Student: The target is a BLUF domain-containing protein from Paracoccus: MTSDLADIEGLAYYLYRSAARPGLNGEDLQLILSSARRRNQSLGLTGCLHHEDGLFFQWLEGPADGLREVVALLEADERHQDLLVLDQGALQHRRFQDWRMRFSDRDRASLMDWFAGSDSSTVHRGDYVGGVVAFMMSVTV

The starting design is this minibinder: MEEEKLKIFFYALSIAFSKGDLKGFREYVWDLMIFAFELNIPSKEFKDKIKEFKKQYKEMKKKQ

Predicted complex (target, then binder):
């Protein structure tokens, strides 16, 4: 049974990728980050956002109530499209507890370089998800 | 068919590689990964192709 946030009462996570709206620039990114950090602080959420080649990859974690609220906002957000849930579920321990939203982009670290350097396949769903998570955990800022 | 779309992605990668078009190559890789994720295709069938595009990507980066 695939996990769904609606059935989770405690700590949860949500991992997705999406395509940034064409024409989105650095000023737009800063506005996205500042509003996400404010919202995360008020809802008890932590996480990271990676932007590379016009794609967003985001891990969000925290109390399931707040997470569901943010997920609904993400699904309606016109600043990106083609949202694809990569994984979601219950979480025992936060992975980004010091970060209201840690940000990285291709100048800091490249997800594609990470996949190219790994020994694992990236076509199987589990390997792709695991690779994205491992990359996010490897980035230091 | 979805399998034919995967072949088209791999063909596009080989063309971008032959032209030295790293930007185009990266775009096709992202599309391939999402398409393969949605299909949940067993990795065994595409293992050699995955190894090939990783090798091609690394070679293109060295030329920069």

How does it sit?

Tutor: On its second and third helices. In helix 2, W30 lies against the target's L55, F57, L111 and M112, R26 forms salt bridges with target E52 and D53, and F37 covers target L84, L86, R125 and Y128. In helix 3, K54, Y57 and K61 meet the target helix carrying D113, F115 and A116. All structures and binding changes here are computed predictions, not observations.

Student: Call the best design so far the template. Would M33Q/I34G/F37I/P42T make it better or worse at binding?

Tutor: Better, the model predicts, so this mutant becomes the template. Binder T42 reaches target V123 and H124, where proline had no steady contact. Q33 and I37 keep target Y128 but give up F115 and L86 respectively, and G34 only grazes the target. Less bulk may let the binder settle toward V123, which its F46 and K47 now touch, though no replacement can take sole credit.

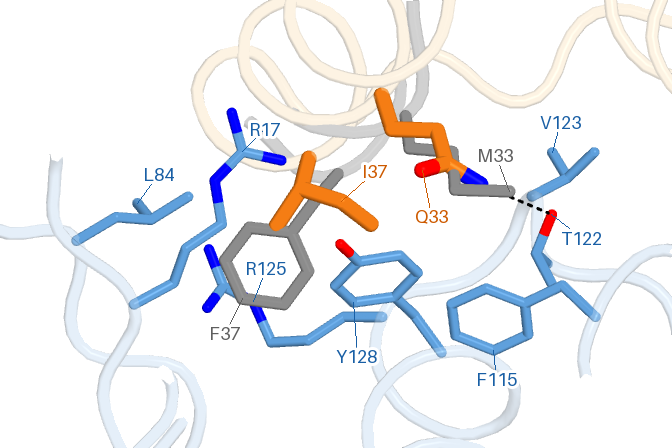
F37I and M33Q near target L84, R125 and Y128, with old side chains gray, new ones orange and target residues blue. Only one of the repeated predictions is pictured each time, with dashes for its possible hydrogen bonds; the text follows the consensus of the predictions, so the two can differ.

Student: Does A36I/K47E favour binding or disfavour it?

Tutor: Neither, by prediction, and the template stays. In the binder, I36 adds contact with target V123 and E47 hydrogen-bonds to target H124, but extra contacts need not bring a net gain.

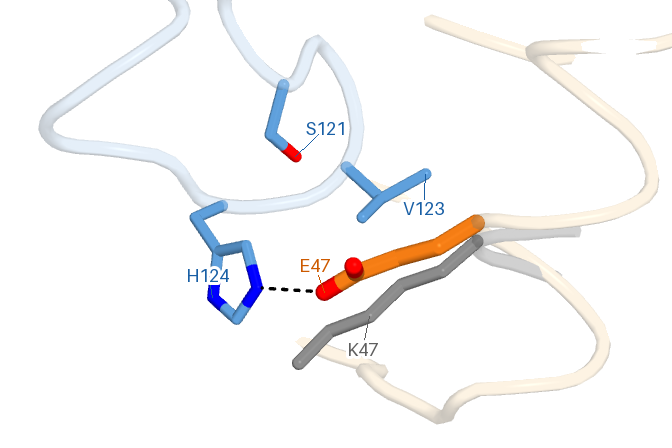
K47E beside target S121, V123 and H124.

Student: Is the binder worse than the template after Q33W/E38Y/F46H/Y57S?

Tutor: Yes, it is predicted to bind far worse, and no reliable pose emerges. Tryptophan may crowd target Y128, while serine is probably too short to replace binder Y57 against target M112, D113 and A116.

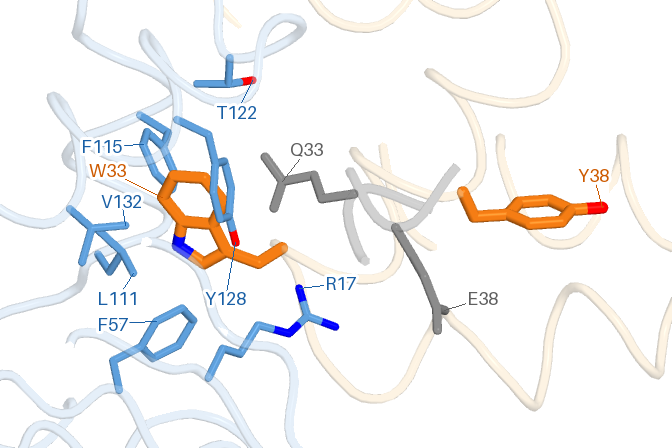
Q33W and E38Y laid onto the template's pose, with target F115, T122 and Y128.

Student: Will K5T/K23E let the binder engage the target more strongly?

Tutor: Yes, more strongly in the model, and both replacements are kept. Neither lysine had a steady target contact, nor does T5. Binder E23, in helix 2, forms a salt bridge with target R106, which plausibly outweighs having the acidic target D53 nearby.

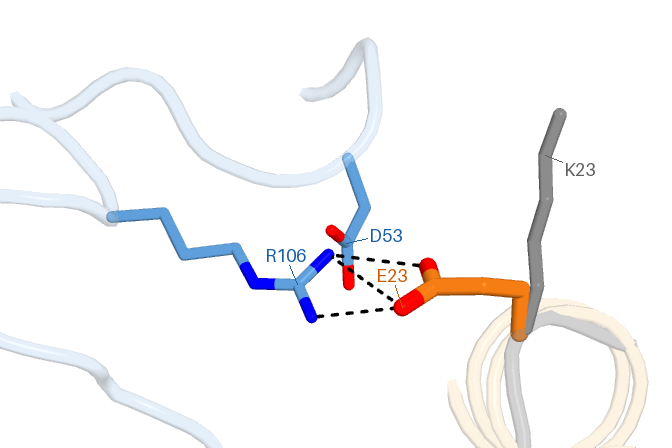
K23E with target D53 and R106.

Student: What would you anticipate from R26Y/K54H?

Tutor: A large predicted decline, with no dependable placement. Tyrosine lacks the charge that paired binder R26 with target E52 and D53. Histidine probably cannot reach the target backbone at F115, S118 and S120, where binder K54 donates hydrogen bonds.

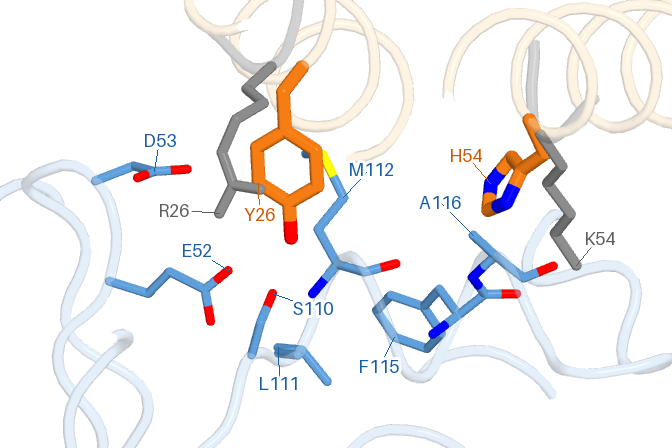
R26Y and K54H laid onto the template's pose, near target E52, D53, F115 and A116.

Student: What's the effect of K47E/I50A?

Tutor: Positive, as modelled, making this the template. Binder E47 keeps lysine's hydrogen bond to target H124 and adds one to S121. A50 only brushes the target loop where isoleucine lay against V123, and binder Q33 now hydrogen-bonds to target Y128. The earlier mutant with K47E made no headway, so the smaller residue 50 may help this loop fit, though it is never tried alone.

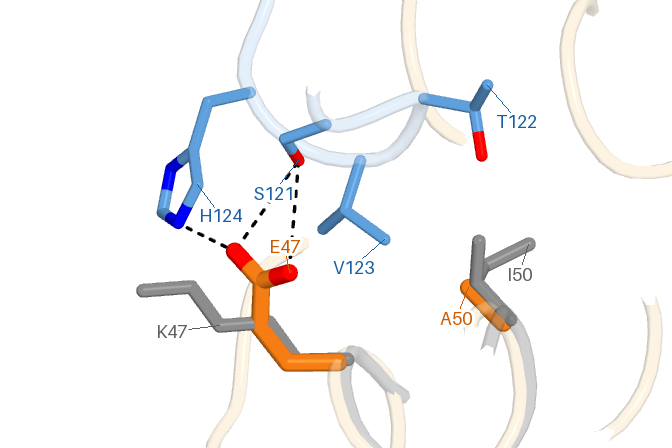
K47E and I50A along target S121, T122, V123 and H124.

Student: Would W30Q/I37Q make binding worse or better?

Tutor: Far worse, the model suggests, and it cannot place this mutant with confidence. Binder W30 covered a largely hydrophobic patch and hydrogen-bonded to target D53, while I37 lay against target L84 and Y128. Polar glutamines presumably suit those surfaces poorly.

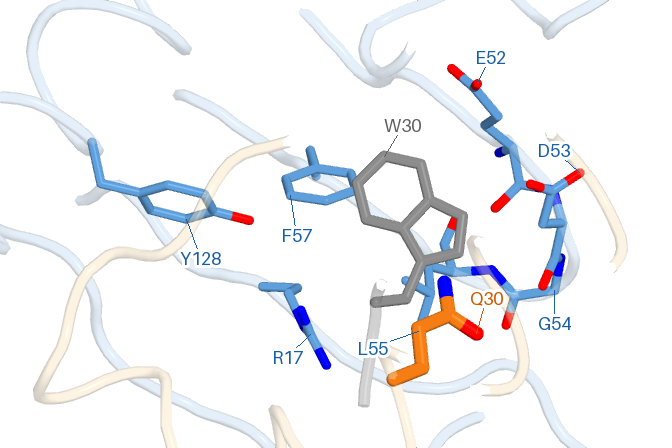
W30Q laid onto the template's pose, among target R17, D53, L55 and F57.

Student: Does V29H/E38K favour binding?

Tutor: It strongly disfavours it, by prediction. Binder positions 29 and 38 still touch target M112 and L84 respectively, and T42 loses target V123. So small a shift doesn't explain so large a drop.

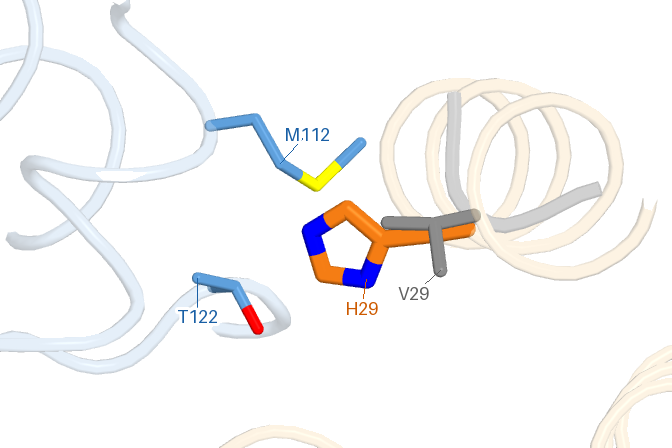
V29H with target M112 and T122.

Student: Is the binder worse after R26I/Q33L/E38I/F46L?

Tutor: Yes, it is expected to bind worse. Binder I26 cannot form salt bridges with target E52 and D53, L33 drops the hydrogen bond to target Y128, and E23 loses target R106. I38 and L46 keep their positions' contacts, so the polar losses are the likelier cause.

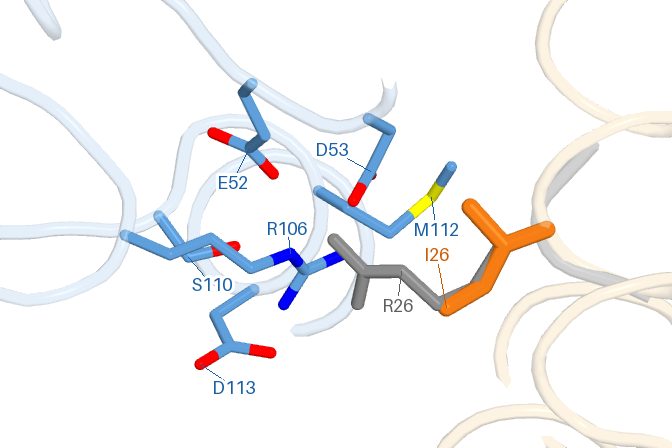
R26I near target E52, D53, R106 and M112.

Student: Will Q33L/E47Q/K54R/K61S strengthen engagement?

Tutor: No, modelled binding is much weaker. Binder L33 loses the hydrogen bond to target Y128, Q47 those to S121 and H124, and S61 the salt bridge with D113. R54 still bonds to the target backbone at S118 and S120 but misses F115. These losses may add up.

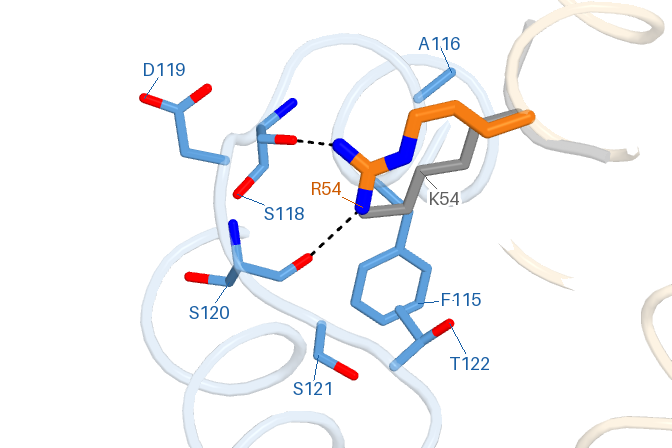
K54R beside target F115, A116, S118 and S120.

Student: What do you anticipate from E23G/A50D/Y57E/K61R?

Tutor: A steep computed decline. Binder E57 puts a negative charge beside target D113, where tyrosine made a hydrogen bond, and loses M112. G23 and R61 give up their positions' salt bridges. New hydrogen bonds from binder D50 to target T122 apparently cannot compensate.

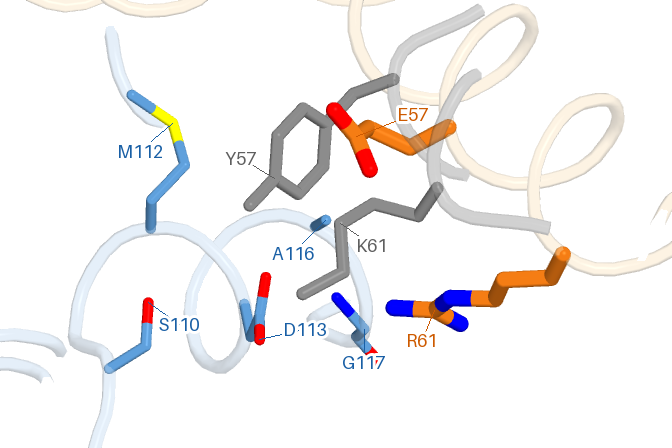
Y57E and K61R near target M112, D113 and A116.

Student: And the effect of F10Y/K63A?

Tutor: Neutral, in the prediction, so neither is kept. These positions, in helices 1 and 3, have no steady target contact before or after. Binder E47 loses its hydrogen bond to target S121, seemingly at little cost.

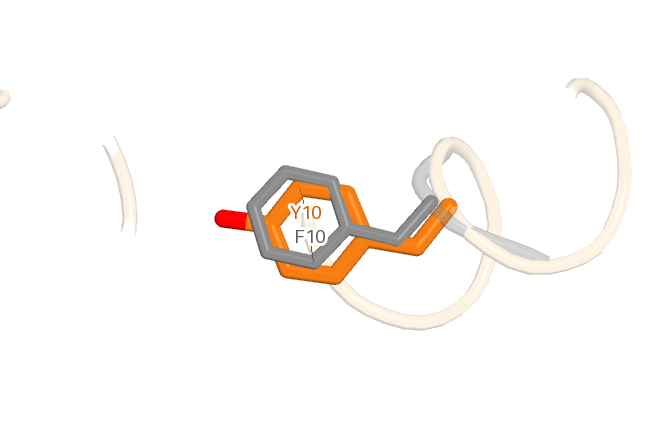
F10Y, with no target residue close enough to draw.

Student: Would E38D/K61A make it better or worse?

Tutor: Neither, the model says, and the template stands. Binder D38 still touches target L84. A61 gives up the salt bridge with target D113, which suggests that bridge is dispensable.

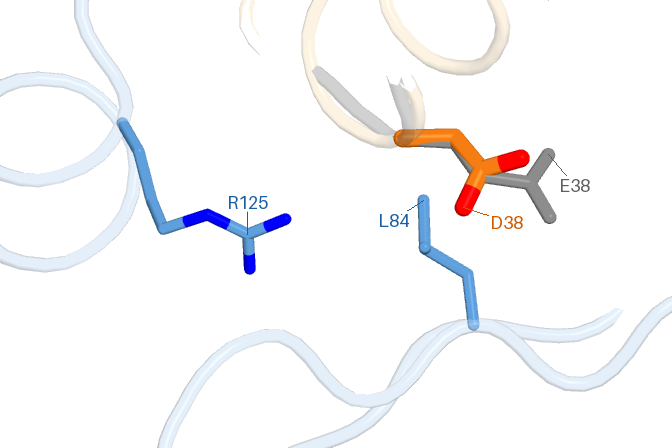
E38D with target L84 and R125.

Student: Does E23D/I41P/Y57H/K61E favour or disfavour binding?

Tutor: It is predicted to disfavour it heavily. The shorter binder D23 misses target R106, H57 loses target A116 and the hydrogen bond to D113, and E61 brings like charge near D113. P41 stays at the interface's fringe but could distort the binder's loop, whose T42 loses target V123.

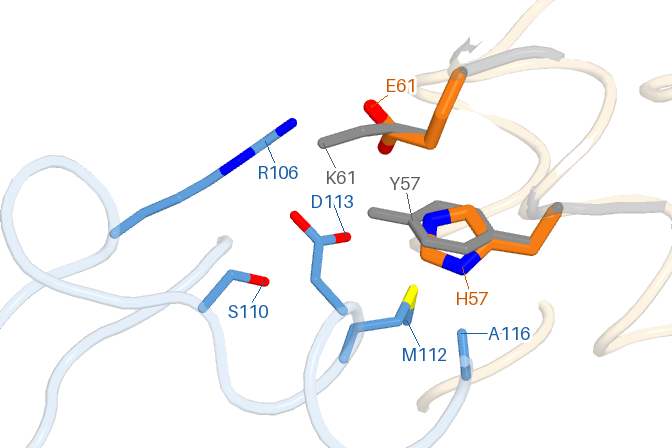
Y57H and K61E near target M112, D113 and A116.

Student: Does V29T/K61E bind worse than the template?

Tutor: Yes, worse as computed. Binder T29 still touches target M112, while E61 again approaches the acidic target D113. Alanine at 61 seemed tolerable, so repulsion is a likelier cause than the lost bridge, although threonine's polarity may also count.

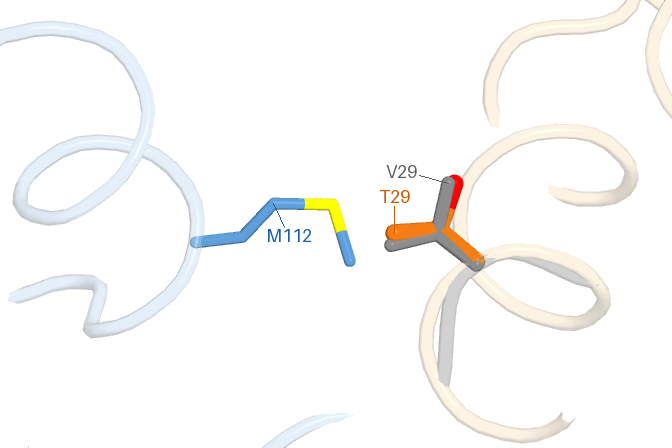
V29T beside target M112.

Student: Will K54Q/Y57F make it engage more strongly?

Tutor: No, less strongly, the model predicts. Binder Q54 loses all of lysine's hydrogen bonds to the target backbone. F57 keeps tyrosine's packing but has no hydroxyl for target D113. Packing alone seems insufficient here.

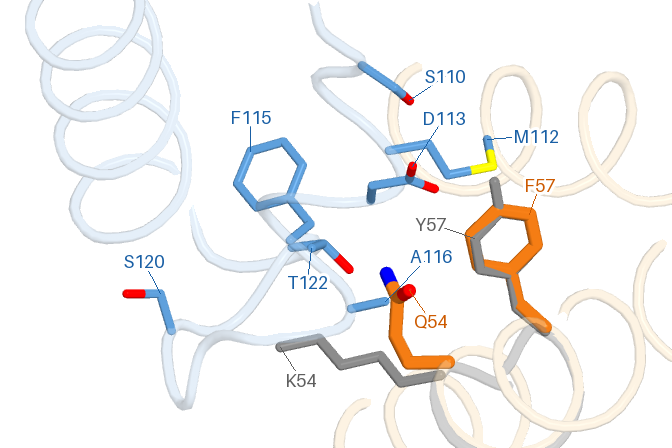
K54Q and Y57F with target D113, F115, A116 and S120.

Student: Which design is best overall?

Tutor: The template carrying K5T/K23E/M33Q/I34G/F37I/P42T/K47E/I50A, which has a confidently modelled interface and is predicted to bind far better than the start: MEEETLKIFFYALSIAFSKGDLEGFREYVWDLQGFAIELNITSKEFEDKAKEFKKQYKEMKKKQ

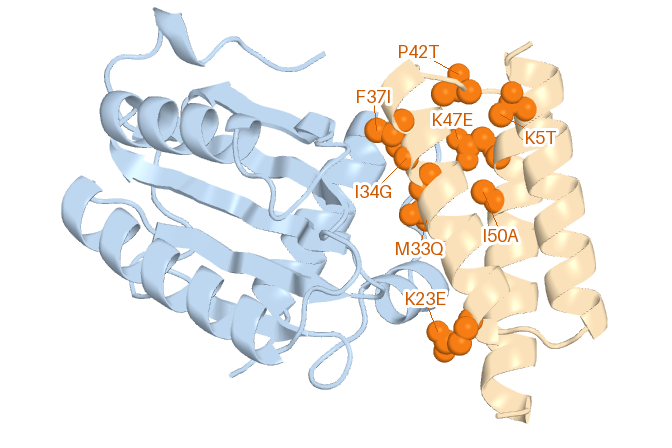
The final complex, with the target pale blue, the binder pale orange and side chains that differ from the start as orange spheres.

Student: So what does this target want from a binder?

Tutor: Replacements came in groups, so each position's role is an inference. On helix 2, the predictions favour a large aromatic, W30, over the target's L55, F57 and L111, with hydrophobic V29 against M112 and I37 against L84 and Y128. They favour charges matched to the target's: R26 for E52 and D53, and E23 for R106. Binder Q33 offers a hydrogen bond to target Y128.

The target loop around V123 appears to suit binder T42, F46 and E47, with a small residue at 50. Further along helix 3, the predictions favour K54 for bonding to the target backbone and Y57 for both packing and a hydrogen bond to target D113. They count against mutants that put acids at binder positions 57 or 61, swap W30 and I37 for polar residues, or give up R26 or K54.